# An antibody interface with a TlpA family disulfide reductase

An arginine on a helix, flanked by a tyrosine and a nearby glutamate, marked the binding site on the target, a TlpA family protein disulfide reductase from Bacteroidota.

Target sequence: MSVGNWKTLAAVVLLSLTIIGYWYYRQPRFAAGDRLPDFPITLTEGRTARFSEWTGKYVLIHFWGSWCGPCRAENRELSRIYAEFRERNFDIISVGIEQTRYAWEQACQTDGLVWPHHVLELQRFEGPLAERFHVRAIPTTFLVNPEGVIMGVNLPPAQIERMLREAFKGT

Starting antibody Fv: VH: QVQLQQSGPDVVRPGVSVKISCKGSGYTFTKYSTHWVKQSHAKSLEWIGVIIPHNGETKYNQKFKGKAAITVDKSSSTAYLELARLTSEDSAIYYCASRSIYDSVMYWGQGTSVTVSS VL: DIVLTQSPATLSVTPGDSVSLSCRASQTIYDSLHWYQQKSHESPRLLIKYISILESGIPSRFSGSGSGTDFTLSINSVETEDFGMYFCQQDNAFRLTFGAGTKLELK

Structure prediction before any mutation:
């Protein structure tokens, strides 16, 4: 193998490793079928909860921001879904990706986010939960079953609703 | 409107306990946290602690652990602050204040004066 | 704990003067900084929330500014009813802290 062929092979290997590294960086931390570990959740009310407190419930983990138009449209559908299933073993944990608390408060009121469990991360996508879930874009949602296993990622609200109705059939 | 009505002033001897009440109206009591704040004559406002609306859990300033106990009676929409083993350093005005999950600002009671005299 | 440092401790002025009160946080508190007025024998009264948002019923001569760690309450043309104590308060952390206050008094 000539010196030119060796340099070409080395360049291809380096490029391939760069592409593989970039692909790995972009991947979400969790996918459908994964079991979520227990982790701390610092709620806006000042309490630090453990995710294991939601064992036995269907949970929607909901990353959004007041500045995100598609998030705002989705929120109204999620508010309707919450109203339908609030009497069942279903909860929403919302993580606001924000720059100010005021913008978050106004959006919560406007969009009807009446459920009790909210996290506010004012470090853009560098807050604890955004980093743990490797959330790089919003809206991002994780529907989790009572055993802590992800049923779906970024499911449309209509599909979330359909899956919850199927899960609670006969209850 | 949110309104907080506190119990009247207390003058007590050192070593006893006092219990201050704070009755809320104009809001859904269980959706608002209730904070307690101490203001001594020579000092700024000091946060004592909070009772959290969802589970009744309390959180305290470390300075007041063992001194203060915060409780609530949901049926009467009333929060309580109990101060134990009072000394002259506990003489102050004590405020309750409420805030909702969506509003970082607080709605204050009128204050309760506690005087510990020998 | 997040420490709020207010300066000056006392500000002596004549009605009609314009004044500025300073509050500095020991770390970033984003927009979670609020200003209260307290007159003798009264509970604290909210003036300004989230750095610069005037509470309903508060005169427009009050304004707030700042970001991150450095915040200012301004009173344009002080009136006699403005004398009293002024506190900044933060709630960015899971616990509240208050500044020691600035006393605004007649010269």
């Amino acid at each position: 193998m000539s010196v030119g062929n060796w340099k070409t092979l080395a360049a291809v290997v380096l490029l391939s490793l760069t592409i593989i590294g970039y692909w790995y960086y972009r991947q979400p931390r969790f996918a459908a079928g994964d079991r979520l570990p227990d982790f701390p959740i610092t709620l806006t009310e000042g309490r630090t909860a453990r995710f294991s407190e939601w064992t036995g419930k269907y949970v929607l983990i909901h990353f959004w921001g007041s500045w995100c138009g598609p998030c705002r449209a989705e929120n109204r559908e999620l508010s309707r879904i919450y109203a339908e299933f609030r009497e069942r073993n279903f909860d929403i944990i919302s993580v606001g990706i924000e720059q100010t608390r005021y913008a978050w408060e106004q959006a919560c009121q406007t969009d009807g986010l009446v459920w009790p469990h909210h996290v506010l991360e004012l470090q853009r996508f560098e807050g604890p939960l955004a980093e743990r879930f490797h959330v790089r874009a919003i809206p991002t949602t994780f529907l989790v079953n009572p055993e802590g296993v992800i049923m779906g990622v970024n499911l449309p609200p209509a599909q979330i609703e359909r899956m919850l109705r199927e899960a609670f059939k006969g209850t | 409107q949110v309104q907080l009505q506190q119990s009247g002033p207390d003058v007590v001897r050192p070593g006893v306990s006092v219990k201050i009440s704070c009755k809320g109206s104009g809001y859904t009591f269980t959706k608002y946290s209730t904070h307690w704040v101490k203001q001594s004559h020579a000092k700024s406002l000091e946060w004592i602690g909070v009772i959290i609306p969802h589970n009744g859990e309390t959180k305290y300033n470390q300075k007041f652990k063992g001194k203060a106990a915060i409780t609530v009676d949901k049926s009467s929409s009333t929060a309580y602050l109990e101060l134990a083993r009072l000394t002259s350093e506990d003489s102050a005005i004590y405020y309750c204040a409420s805030r909702s999950i969506y509003d970082s600002v607080m709605y204050w009671g009128q204050g309760t004066s506690v005087t510990v005299s020998s | 704990d997040i420490v709020l440092t207010q300066s000056p401790a006392t500000l002596s002025v004549t009605p009609g003067d314009s004044v500025s009160l300073s509050c500095r946080a020991s770390q970033t508190i984003y927009d979670s900084l609020h200003w209260y007025q307290q007159k003798s024998h009264e509970s604290p009264r909210l003036l300004i929330k989230y750095i610069s948002i005037l509470e309903s019923g508060i005169p427009s001569r009050f304004s707030g500014s700042g970001s991150g760690t450095d915040f200012t309450l301004s009173i344009n043309s002080v009136e006699t009813e403005d004398f009293g104590m002024y506190f900044c308060q933060q709630d960015n952390a899971f616990r509240l802290t208050f500044g020691a206050g600035t006393k605004l008094e007649l010269k």

Every interface was generated by modelling, and every effect on binding was predicted rather than measured. Residues were numbered sequentially along each chain, not by an antibody convention. Each variant was made from, and compared with, the best design so far, called the baseline.

## CDR-H3 and CDR-L1 at the helix

Predicted binding after heavy-chain Y102F and light-chain D31N was greatly reduced. Heavy-chain Y102 had rested on target C108 and hydrogen-bonded to the backbone of target L113. Light-chain D31 had lain against target T100 and R101, bonding to the backbone of target R101 and Y102. The variant could not be placed reliably, leaving the cause unresolved.

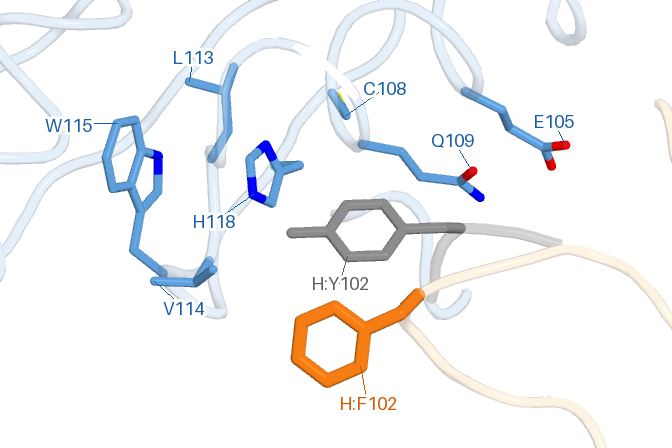
Heavy-chain Y102F is laid onto the earlier pose near target C108 and L113, with the old side chain gray, the new one orange and target residues blue. Each close-up shows one of several predicted models, with close polar atoms joined by dashes; some don't hold up in repeat predictions, and the text doesn't count them.

Heavy-chain D103R with light-chain D31E seemed, in the prediction, to hurt binding severely. Heavy-chain D103 had made a backbone hydrogen bond to target E105 despite their shared negative charge. Arginine might have suited that neighbour, but no dependable pose emerged. Possibly the longer glutamate could not reproduce the bonds of light-chain D31.

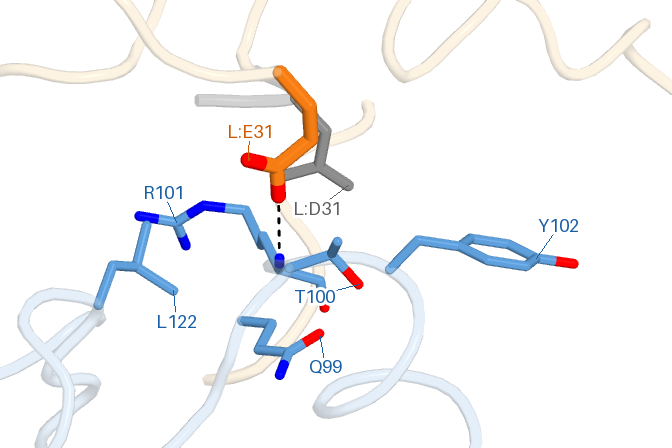
Light-chain D31E is shown beside target T100, R101 and Y102.

With heavy-chain Y102F and D103S, the antibody ended up binding better in the model, and this became the baseline. Heavy-chain F102 gave up the bond to target L113 but packed against target C108 and H118. Heavy-chain S103 only grazed target E105, plausibly relieving repulsion. Either change could have helped, and the tolerance of phenylalanine implicated light-chain D31N in the first result.

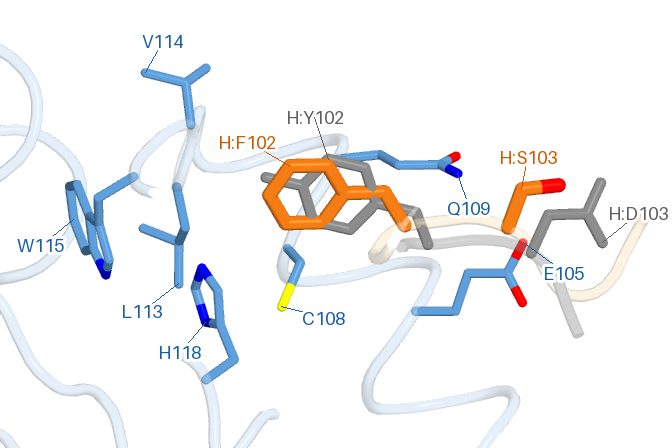
Heavy-chain Y102F and D103S are shown with target E105, C108 and H118.

## The target's loops and strands, and CDR-L2 at the helix

Carrying heavy-chain H54R and light-chain I53V, the antibody formed a stronger predicted interaction than the baseline, and both changes were kept. The histidine had made no lasting contact, whereas the arginine formed a salt bridge with target E45 and a hydrogen bond to target H117, despite approaching the positive target R47. Light-chain V53 still rested on target Y102. The new polar contacts offered a plausible but unisolated explanation.

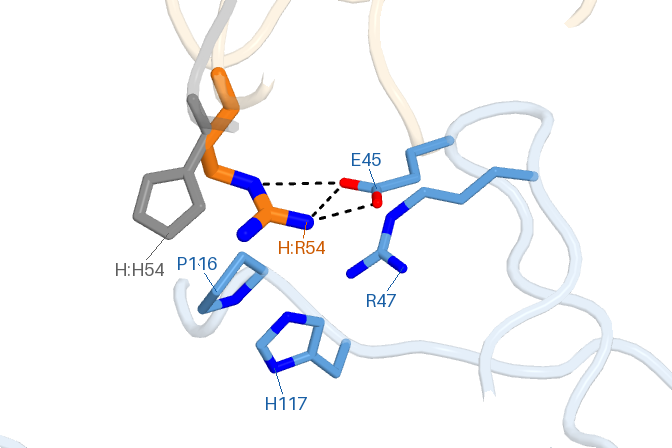
Heavy-chain H54R is shown among target E45, R47 and H117.

The variant with heavy-chain I101L and light-chain Y50M, set against this baseline, was a far weaker predicted binder. Heavy-chain I101 had made a backbone hydrogen bond to target T44 and packed against target E45 and P116; leucine merely brushed the region around target P116. Light-chain M50 still lay against target R101 and Y102 but lost the tyrosine's packing and hydrogen bond with target E105. Either set of losses could have been responsible.

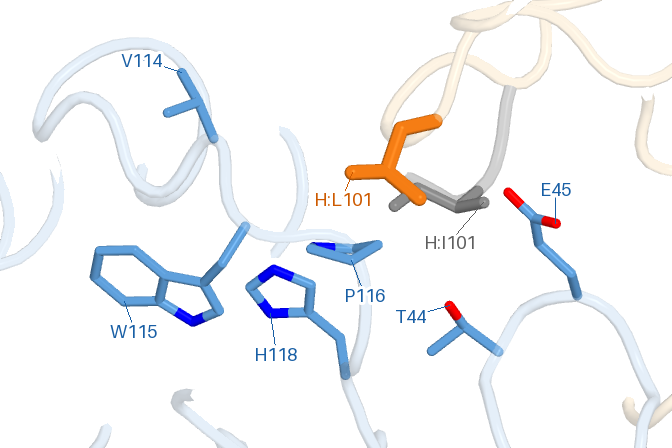
Heavy-chain I101L is shown with target T44, E45 and P116.

Computed binding after light-chain Y50M and V53I fell sharply. The restored isoleucine contacted target Y102 as valine had, while methionine again failed to engage target E105. The salt bridge from heavy-chain R54 also disappeared. With heavy-chain I101 intact, suspicion fell more firmly on the missing tyrosine, whose hydroxyl can donate a hydrogen bond to a carboxylate.

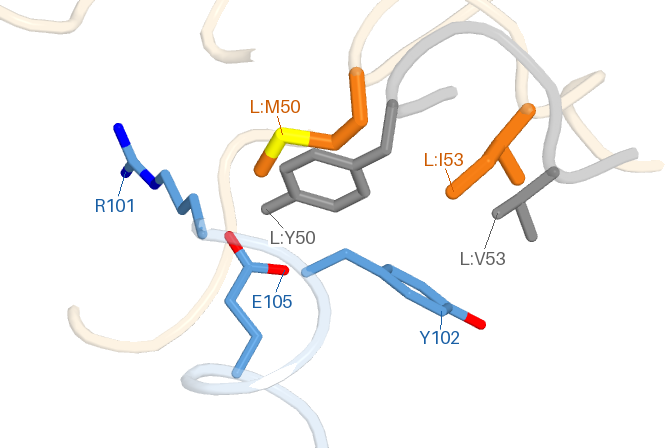
Light-chain Y50M and V53I are shown facing target R101, Y102 and E105.

Heavy-chain R54K with light-chain Y50V appeared to damage modelled binding badly. Lysine lost the arginine's links to target E45 and H117 and only skimmed target P116, so positive charge alone did not preserve them. Valine, like methionine, contacted target R101 and Y102 but not E105, suggesting that nonpolar packing was insufficient there.

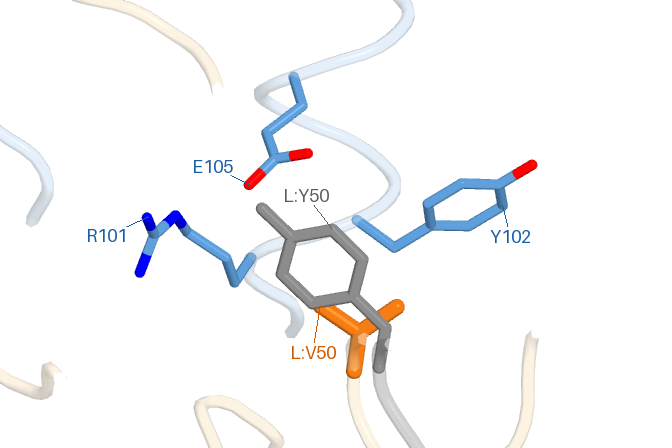
Light-chain Y50V is shown against target R101, Y102 and E105.

## The helix and the neighbouring leucine

As for heavy-chain S104P and light-chain Y30Q, the antibody was predicted to bind far worse. Local contacts explained little: glutamine still met target L122, and proline lightly touched target R101 and E105. Elsewhere, light-chain D91 gained a salt bridge with target R101, but heavy-chain R54 lost its bridge and heavy-chain I101 its backbone bond. Proline, which restricts the backbone, may have reshaped CDR-H3.

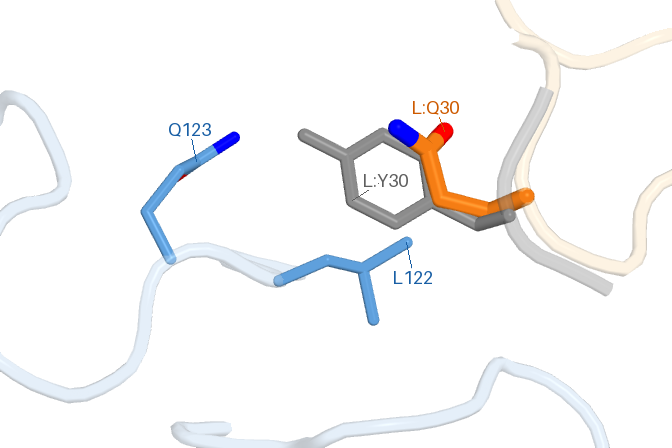
Light-chain Y30Q is shown near target L122 and Q123.

Bearing light-chain Y30E and D31G, the antibody formed a much weaker computed interaction than the baseline. No trustworthy pose was obtained. Glycine removed the aspartate side chain that had fitted against the helix, and glutamate put a charge where tyrosine had met the nonpolar target L122. Both were plausible liabilities.

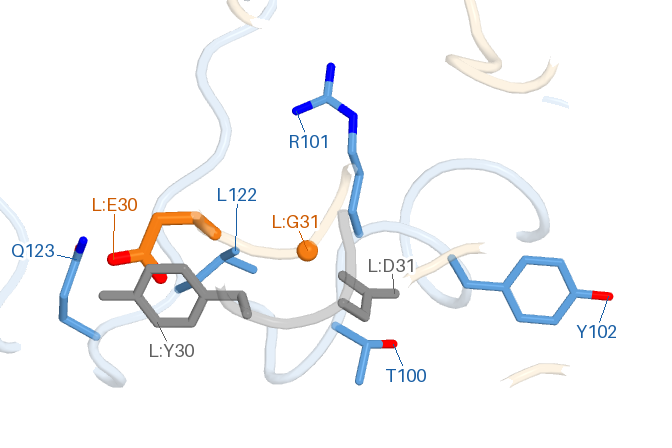
Light-chain D31G and Y30E are shown with target R101, Y102 and L122.

## The heavy chain and the target's charged residues

The heavy-chain E57D and S103D variant was a weaker predicted binder than the baseline. The shorter heavy-chain D57 scarcely reached target R47, against which glutamate had packed. Heavy-chain D103 returned a negative charge beside target E105, and heavy-chain I101 lost its bond to target T44. This fitted the repulsion inferred earlier, without isolating it.

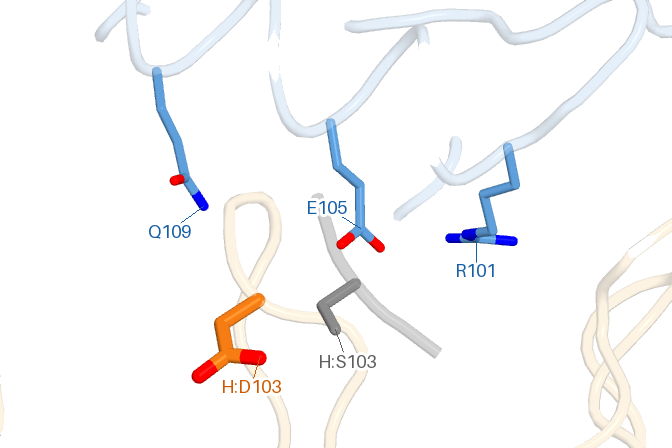
Heavy-chain S103D is shown near target R101, E105 and Q109.

Predicted binding after heavy-chain I52F and R54S was essentially unchanged, and the baseline was retained. Phenylalanine covered target E45, G46 and R47 as isoleucine had, while serine gave up the arginine's salt bridge and hydrogen bond. Those bonds were apparently dispensable here, perhaps offset by the larger ring or by relief of repulsion from target R47.

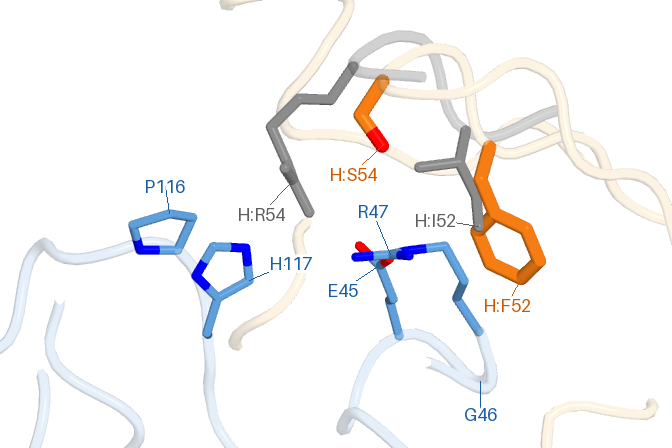
Heavy-chain I52F and R54S are shown with target E45, G46, R47 and H117.

Heavy-chain R99T with light-chain Y30V was predicted to help binding, and the pair entered the baseline. Threonine made no persistent target contact but removed a positive charge near target R101, and valine preserved the packing against target L122. Target E45 also gained a hydrogen bond to its backbone from heavy-chain S33, and contact with light-chain F94. Reduced repulsion was a likely contributor, although neither change was tested alone.

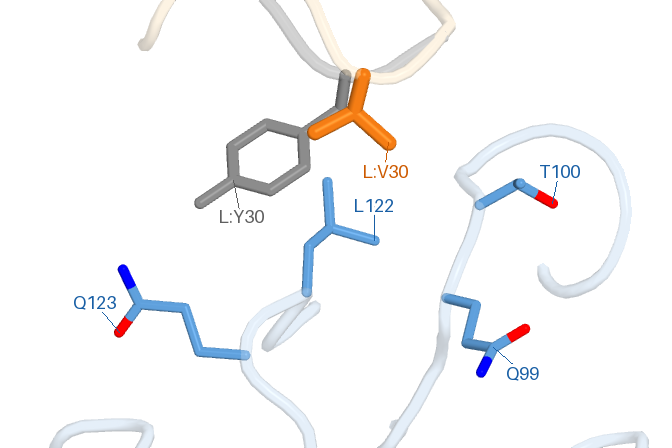
Light-chain Y30V is shown near target T100 and L122.

## CDR-H3 at the loops and the light chain at the helix

With heavy-chain I101Y and light-chain Y50W, the antibody ended up with far worse predicted binding. The variant found no reliable placement. Both changes added bulk, which may have disrupted the isoleucine's fit against target E45 and P116 or the tyrosine's bond to target E105.

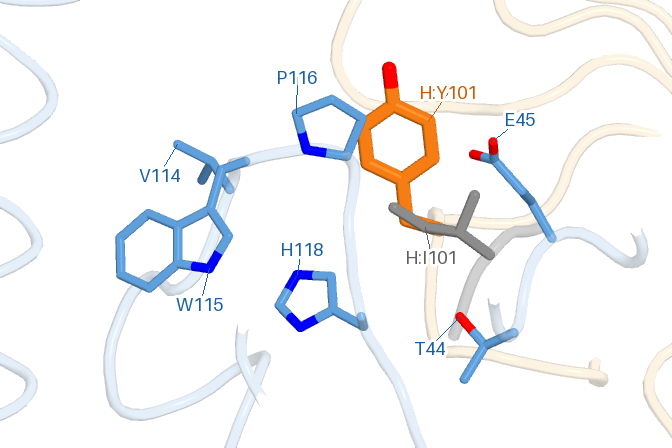
Heavy-chain I101Y is shown among target T44, E45 and P116.

Carrying heavy-chain I101V and light-chain D31N, the antibody formed a far weaker modelled interaction than the baseline. Again the pose was uncertain. Valine may have packed less fully against target P116, but every variant replacing light-chain D31 had lost its pose. Aspartate's charge and short reach together probably suited the backbone amides at the start of the target helix.

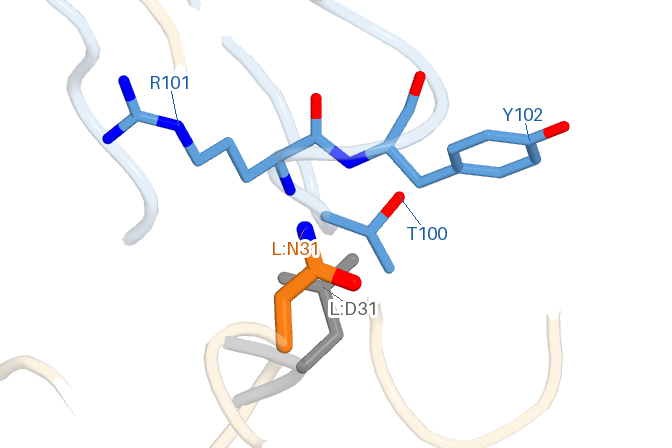
Light-chain D31N is laid onto the earlier pose beside target T100, R101 and Y102.

## The interface as a whole

The best design combined heavy-chain H54R, R99T, Y102F and D103S with light-chain Y30V and I53V. Its interface was confidently modelled, and its predicted binding was far better than that of the starting antibody.

Final sequence: VH: QVQLQQSGPDVVRPGVSVKISCKGSGYTFTKYSTHWVKQSHAKSLEWIGVIIPRNGETKYNQKFKGKAAITVDKSSSTAYLELARLTSEDSAIYYCASTSIFSSVMYWGQGTSVTVSS VL: DIVLTQSPATLSVTPGDSVSLSCRASQTIVDSLHWYQQKSHESPRLLIKYISVLESGIPSRFSGSGSGTDFTLSINSVETEDFGMYFCQQDNAFRLTFGAGTKLELK

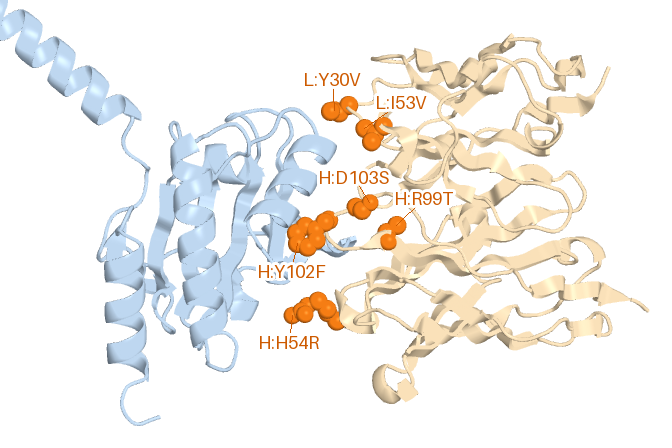
The final complex is shown with the target pale blue, the antibody pale orange and side chains differing from the start as orange spheres.

At the target helix, the predictions favored a short acidic side chain, light-chain D31, against the backbone of target R101 and Y102, and a hydroxyl-bearing ring, light-chain Y50, reaching target E105. Every replacement of either accompanied a large predicted loss, though always alongside another change. The favored nonpolar contacts were heavy-chain I101 on target P116, heavy-chain F102 on target W104, C108 and H118, and light-chain V30 on target L122. Heavy-chain positions 52 and 54 allowed more latitude.

The predictions also favored small neutral residues at heavy-chain positions 99 and 103. They argued against placing like charges beside target R101 or E105 and, less certainly, against proline at heavy-chain position 104 or glutamine and glutamate at light-chain position 30.